Interviewer: What surface does this nanobody cover on its target, a DUF2325 domain-containing protein from Flexistipes?

Designer: It starts on a largely hydrophobic patch formed by a strand, a neighboring helix and nearby loops. Every structure and outcome here is computed, and none is measured.

Interviewer: The target sequence is: MNVYILGGLKRLEKEYKKVGRKHGCKTRVLNTHCTNCNKCLKDSDAVIFMVDNASHKMVQSAKQTCKKNNIPMIFTDKASVNSLDSLISCMASRKNNPAACSI

The starting nanobody is: QVQLVESGGGLVQAGGSLRLSCAASGNIDNILSEGWYRQTPGSQRELVATINTFFKNAAGNTNYVDSVKGRFTISGDNAKNTVYLQMSSLKPEDTAVYYCNLLRYNASSGGLYDYWGQGTQVTVSS

Computed backbone of the complex, before any changes:
Amino acid sequence: MNVYILGGLKRLEKEYKKVGRKHGCKTRVLNTHCTNCNKCLKDSDAVIFMVDNASHKMVQSAKQTCKKNNIPMIFTDKASVNSLDSLISCMASRKNNPAACSI
Amino acid sequence: QVQLVESGGGLVQAGGSLRLSCAASGNIDNILSEGWYRQTPGSQRELVATINTFFKNAAGNTNYVDSVKGRFTISGDNAKNTVYLQMSSLKPEDTAVYYCNLLRYNASSGGLYDYWGQGTQVTVSS
């Protein structure tokens, strides 16, 4: 299961990937240094947009790609490792256990 | 604001069928899960069925309480922002108020919030 992160804090990229592995997800961080980010998005099962840490142009382009390819999108103003952990935990638990994210 | 409107409930004979619909409107970005719950007087709401809509190829993305497996089917229509519960082979013990549920991630707070419809009564007579 490929969960891709658009934006975020570059210094936390390693920690974002650790959170993904913790929950059985392959995580890839796509930021302003990825020249073919739209091409990469087509391989994803879901995309988390950390909108405060991504350019508006990059966000809008990626949104259009996700819509065209029926890729689910989650938008967050958060970029912390803890907030990502909570979100991915709920996404993973809901797939296998629908009661796990009651709150 | 998120608004959920259920329809399709009513009175039906045992062995009959109903289809419930739940139309979602308002601020419906960031949906992680959609589902149906039911409640009888004096009890807590209990899960009936859920559908996970946030993974592209989520085969096996539905879950049912054991008592409805093989009788109820949850499905969605993303173009209409609507989720359905097809109920077949209904039994008197299925009598309850049925609630549509939406689990949404709030981008600003980072919190997870459940949204509920007003409920629709399903009554199955013997």

Numbering is sequential along each chain, with no antibody scheme. Each round mutates the parent, the best design so far. How does N30E+N57Y+L112F fare?

Designer: The calculation strongly disfavors it. In the parent, CDR1's Asn30 lies against the target strand at Ile74 and Phe75, hydrogen-bonding to the Phe75 backbone. CDR2's Asn57 has no steady partner, and CDR3's Leu112 touches the helix at Cys90. The mutant has no reliable placement, so its contacts cannot assign blame.

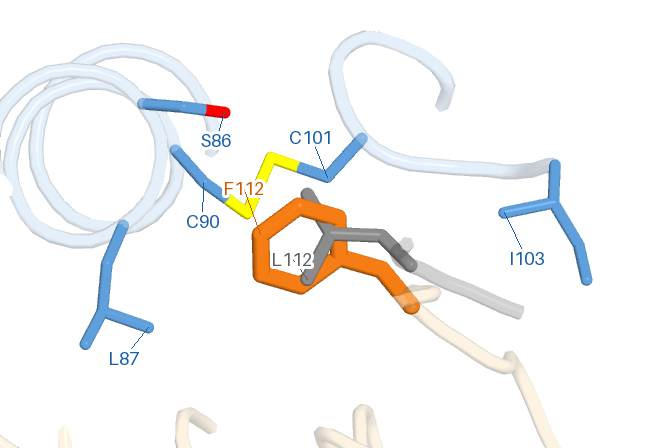
L112F near target Leu87, Cys90 and Cys101, with the old side chain gray, the new one orange and target residues blue. In every panel, a dashed line is a polar contact in that particular model; the discussion ignores those that don't recur across predictions.

Interviewer: And L112F alone?

Designer: It ranks better and becomes the parent. The ring keeps target Cys90 and adds Ser86, Leu87, Cys101 and Ile103, although binder Leu32 loses Cys90. A broader hydrophobic side chain probably bridges the helix and the target's tail more fully.

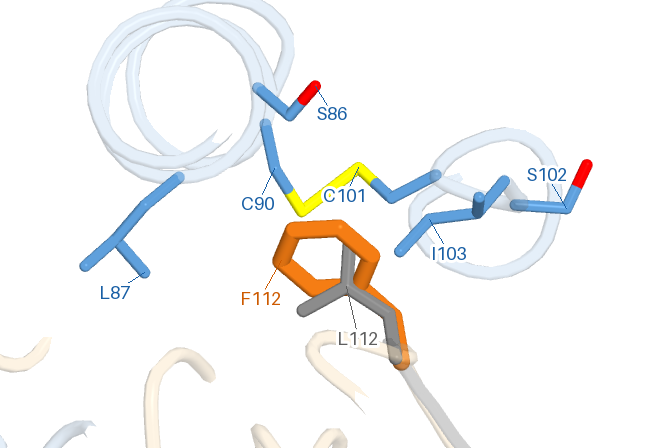
L112F beside target Ser86, Leu87, Cys90, Cys101 and Ile103.

Interviewer: What about N30D?

Designer: It is expected to hurt badly. Aspartate keeps asparagine's contacts with target Ile74 and Phe75, hydrogen bond included, so contacts don't explain it. Perhaps a negative charge is costly against this hydrophobic strand.

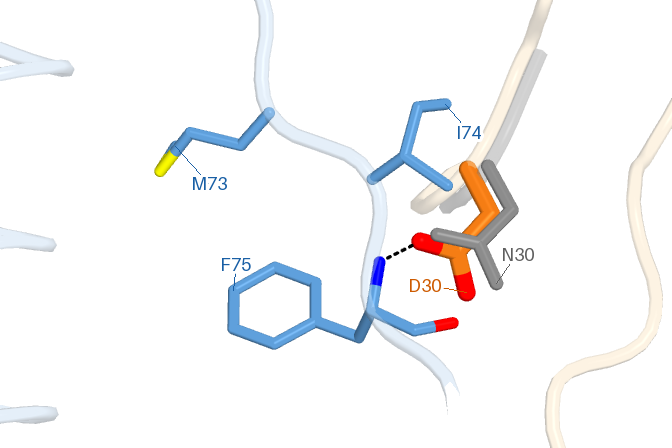
N30D beside target Met73, Ile74 and Phe75.

Interviewer: How does N30S+S108G+D114P compare?

Designer: It ranks far worse. Ser30 still bonds to the strand, adding a backbone link to target Met73. In CDR3, Gly108 loses serine's hydrogen bonds to target Asp77 and Lys78, and neighboring Ala107 loses its own to Asp77. Position 114 has no steady partner either way. That loosened loop may be responsible, but no mutation is isolated.

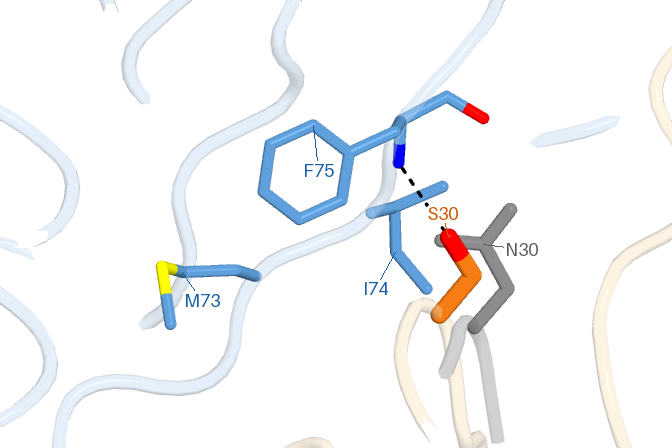
N30S beside target Met73, Ile74 and Phe75.

Interviewer: What does K56R do in CDR2?

Designer: The ranking hardly moves, so the parent stays. Lysine only grazes the target, whereas arginine rests against Asp45, Ile71 and Pro72 and hydrogen-bonds to the Asn69 and Asn70 backbones. Its guanidinium suits backbone oxygens, yet the added contacts bring no computed gain.

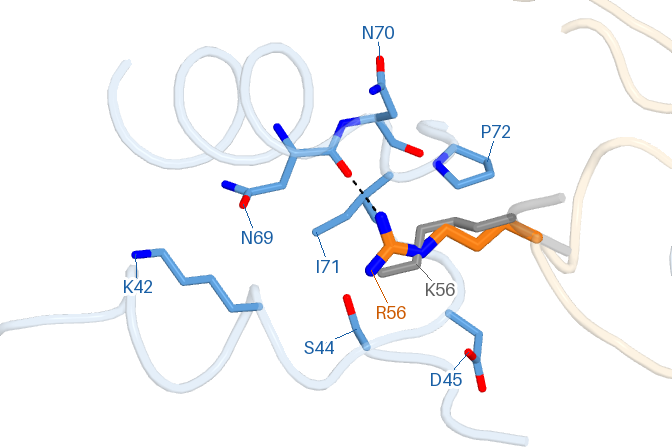
K56R beside target Asp45, Asn69, Asn70, Ile71 and Pro72.

Interviewer: And F55Y+Y105N+S108M?

Designer: By the model, it is much less likely to bind. CDR2's position 55 still touches target Met1. In CDR3, Tyr105 covered target Ile74, Thr76 and Leu87, whereas the smaller Asn105 meets only Phe75. Met108 loses the bonds to Asp77 and Lys78, the binder shifts, and its Asn30 loses the strand hydrogen bond. Any of these losses could matter.

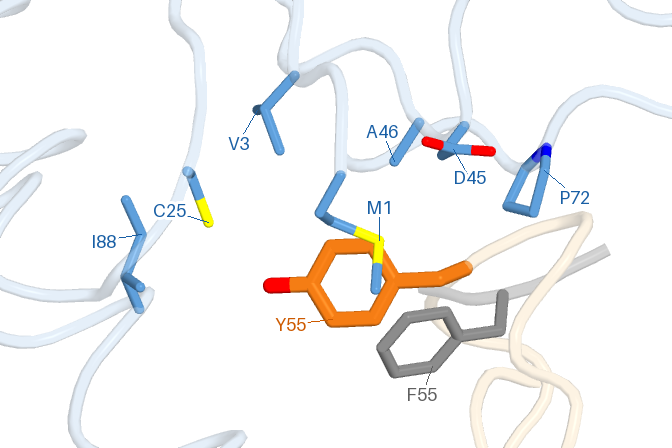
F55Y near target Met1, Val3 and Ala46.

Interviewer: What about T53V?

Designer: It is computed to be neutral and is not kept. This CDR2 position only brushes target Pro72 either way, so trading a hydroxyl for a methyl probably matters little.

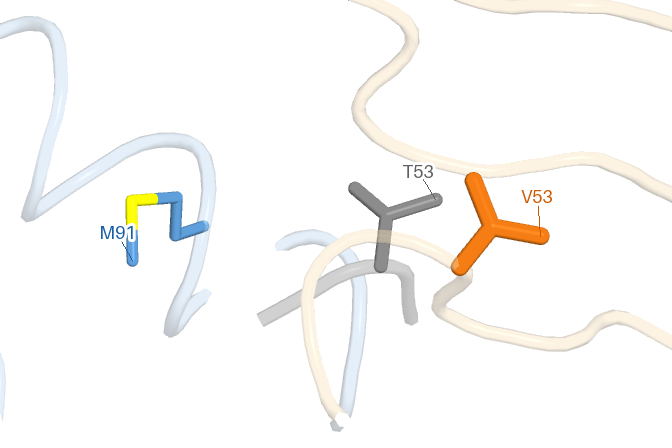
T53V with target Met91.

Interviewer: And A107G?

Designer: It ranks level with the parent, which stays. Alanine's contact with target Thr76 gives way to a hydrogen bond from the glycine backbone, while the backbone link to Asp77 survives. The methyl seems dispensable.

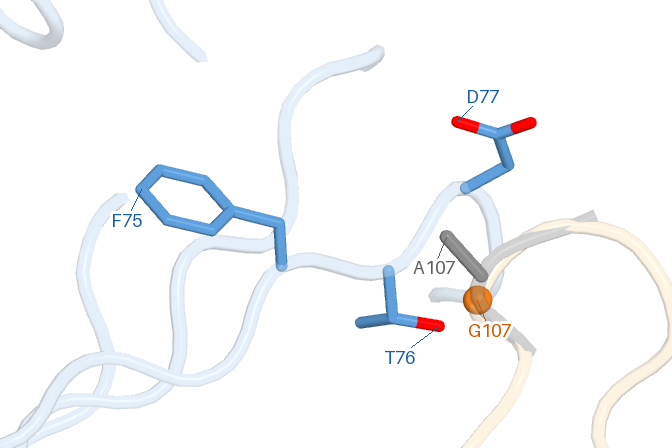
A107G beside target Phe75, Thr76 and Asp77.

Interviewer: How does L32F+Y105K+S108T fare?

Designer: It is computed to be very unfavorable. No dependable pose emerges. In the parent, CDR1's Leu32 and CDR3's Tyr105 share target Ile74 and Leu87, while Ser108 bonds to Asp77. Extra bulk or a charge could disturb that hydrophobic cluster, though the causes cannot be separated.

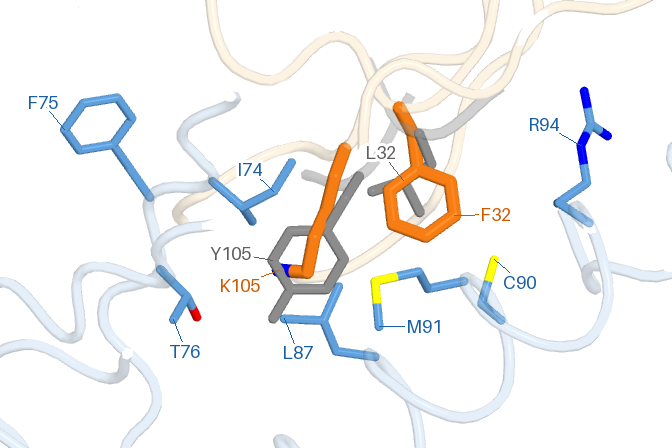
L32F and Y105K near target Ile74, Thr76, Leu87 and Met91.

Interviewer: What about N30F+F54A+D114P?

Designer: The calculation shows no real preference, so the parent stays. The binder shifts, with Phe30 giving up the strand hydrogen bond to lie against target Pro72, Ile74 and Met91. In CDR2, Ala54 keeps Met91 but loses Ala46 and Ile74, and Pro114 reaches Ser102. The new ring may replace some of what the old one supplied.

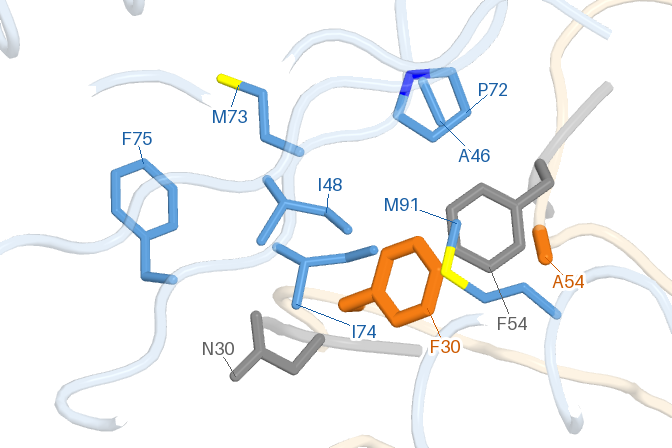
F54A and N30F near target Pro72, Ile74 and Met91.

Interviewer: And N30I?

Designer: It is heavily disfavored by the calculation. Isoleucine loses asparagine's hold on target Ile74 and Phe75 and merely skims Met73. As the pose shifts, binder Leu32 leaves Ile74 and Leu87, and Tyr105 loses its bond to Thr76. Unlike the earlier phenylalanine, it apparently offers nothing in exchange for the hydrogen bond.

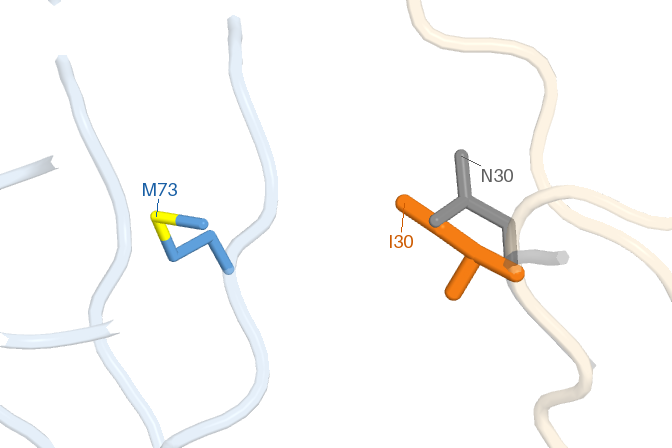
N30I near target Met73, with the old binder laid onto the new pose.

Interviewer: What does Y105F+A107P+G111L do in CDR3?

Designer: It ranks about the same and is set aside. Phe105 keeps target Ile74, Thr76 and Leu87 without tyrosine's hydrogen bond, and Pro107 preserves the backbone link to Asp77. Leu111 settles against Ile103, which glycine scarcely reached. The ring at 105 may matter more than its hydroxyl.

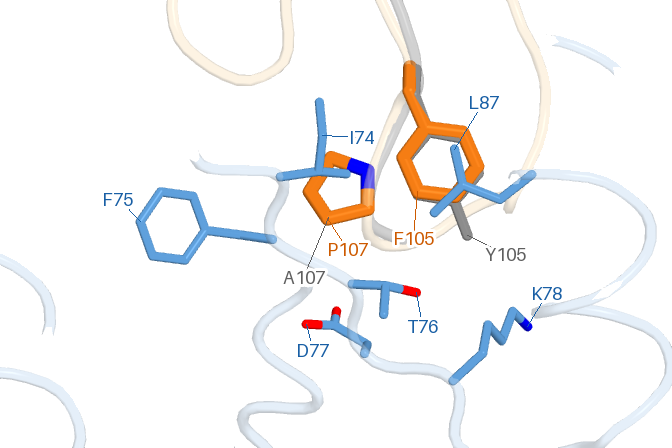
Y105F and A107P beside target Ile74, Thr76, Asp77 and Leu87.

Interviewer: And F54L?

Designer: It is expected neither to help nor to hurt, so the parent stands. Leucine keeps target Ile74 and Met91 and trades Ala46 for Pro72. An aromatic ring appears unnecessary here.

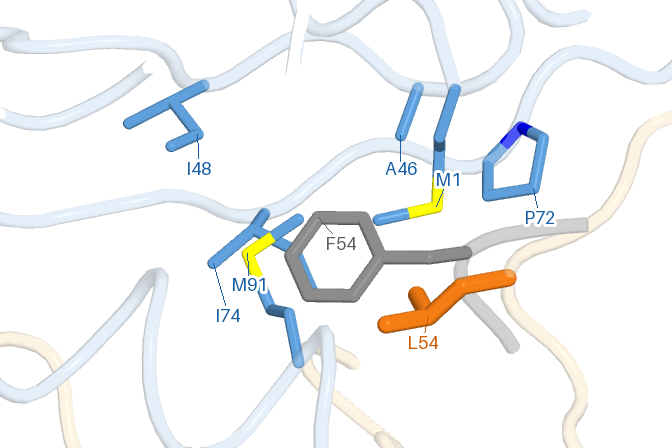
F54L near target Ala46, Pro72, Ile74 and Met91.

Interviewer: What about L103F in CDR3?

Designer: The calculation favors it, making it the new parent. Leucine only grazed target Cys90 and Cys101, while phenylalanine presses against both and reaches Arg94 and Ser102. The ring probably fills spare room between helix and tail. Binder Phe54 also gains Arg94 and Phe55 gains Ala46, though Leu32 loses Leu87.

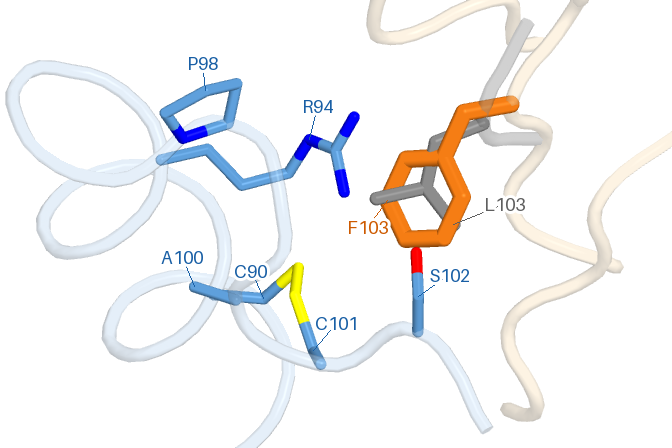
L103F beside target Cys90, Arg94, Cys101 and Ser102.

Interviewer: And A107W?

Designer: It ranks worse. Tryptophan adds target Val51 and Phe75 to alanine's contacts, but binder Ser108 loses its hydrogen bond to Asp77. The bulk may disturb its neighbor's fit.

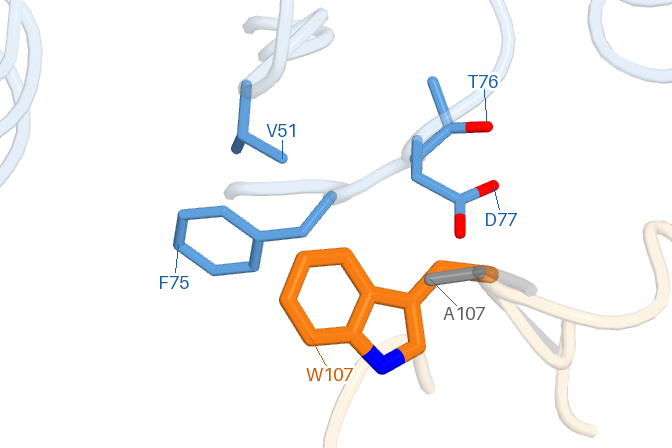
A107W beside target Val51, Phe75, Thr76 and Asp77.

Interviewer: How does D29I+K56R+A107G compare?

Designer: The computed outcome is essentially a tie, and the parent stays. CDR1's position 29 has no steady partner either way. Arg56 keeps lysine's hold on target Asp45, adding Ile71, Pro72 and bonds to the Lys42, Ser44 and Asn69 backbones. Gly107 again bonds to Thr76, while binder Thr50 loses Pro98.

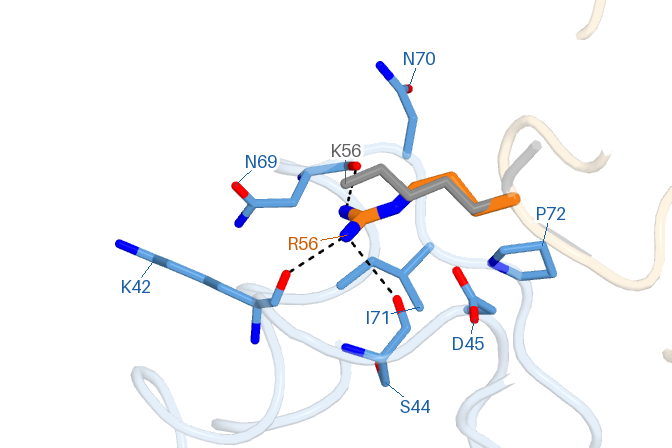
K56R among target Lys42, Ser44, Asp45, Asn69 and Pro72.

Interviewer: And F54A+K56R+A107G?

Designer: It is computed to be favorable and becomes the parent. Arg56 and Gly107 make the same contacts as in the previous round. Ala54 keeps target Met91 but loses Arg94, as does binder Asn52, so the contacts don't explain the gain. The comparison hints at F54A, but that is never tested alone and may need the others.

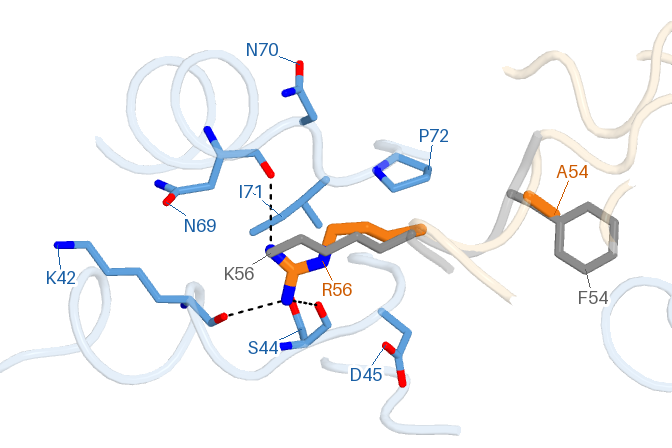
K56R and F54A, with target Lys42, Ser44, Asp45 and Asn69.

Interviewer: Which design is best overall?

Designer: The one carrying F54A+K56R+L103F+A107G+L112F. It ranks far better than the start, with a confidently predicted interface.

Its sequence is: QVQLVESGGGLVQAGGSLRLSCAASGNIDNILSEGWYRQTPGSQRELVATINTAFRNAAGNTNYVDSVKGRFTISGDNAKNTVYLQMSSLKPEDTAVYYCNLFRYNGSSGGFYDYWGQGTQVTVSS

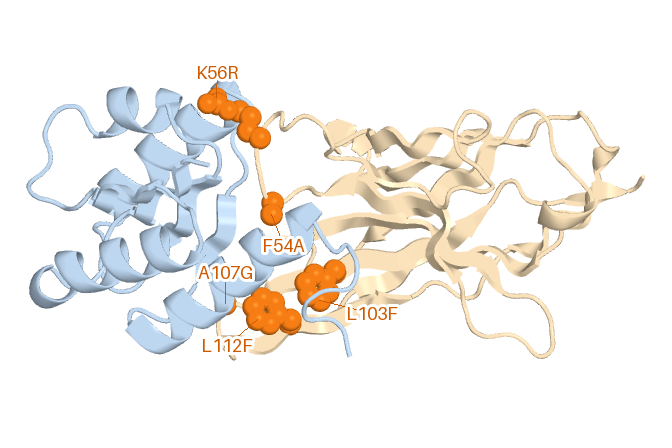
The final complex, with the target pale blue, the binder pale orange and side chains that differ from the start as orange spheres.

Interviewer: What does this target want from a binder?

Designer: The predictions favor phenylalanines at binder positions 103 and 112, against the helix and tail around target Cys90. Over target Ile74, they support keeping Leu32 and an aromatic ring at 105. Asn30 bonds to the target strand, while a compact residue at 107 and Ser108 hold the loop at Asp77. In CDR2, Phe55 covers target Met1 and Met91, and Ala54 with Arg56 is favored in combination with Gly107.

The predictions argue against aspartate or isoleucine at 30 and tryptophan at 107. Every design replacing Ser108 or removing the ring at 105 also ranks far worse, though always alongside other mutations.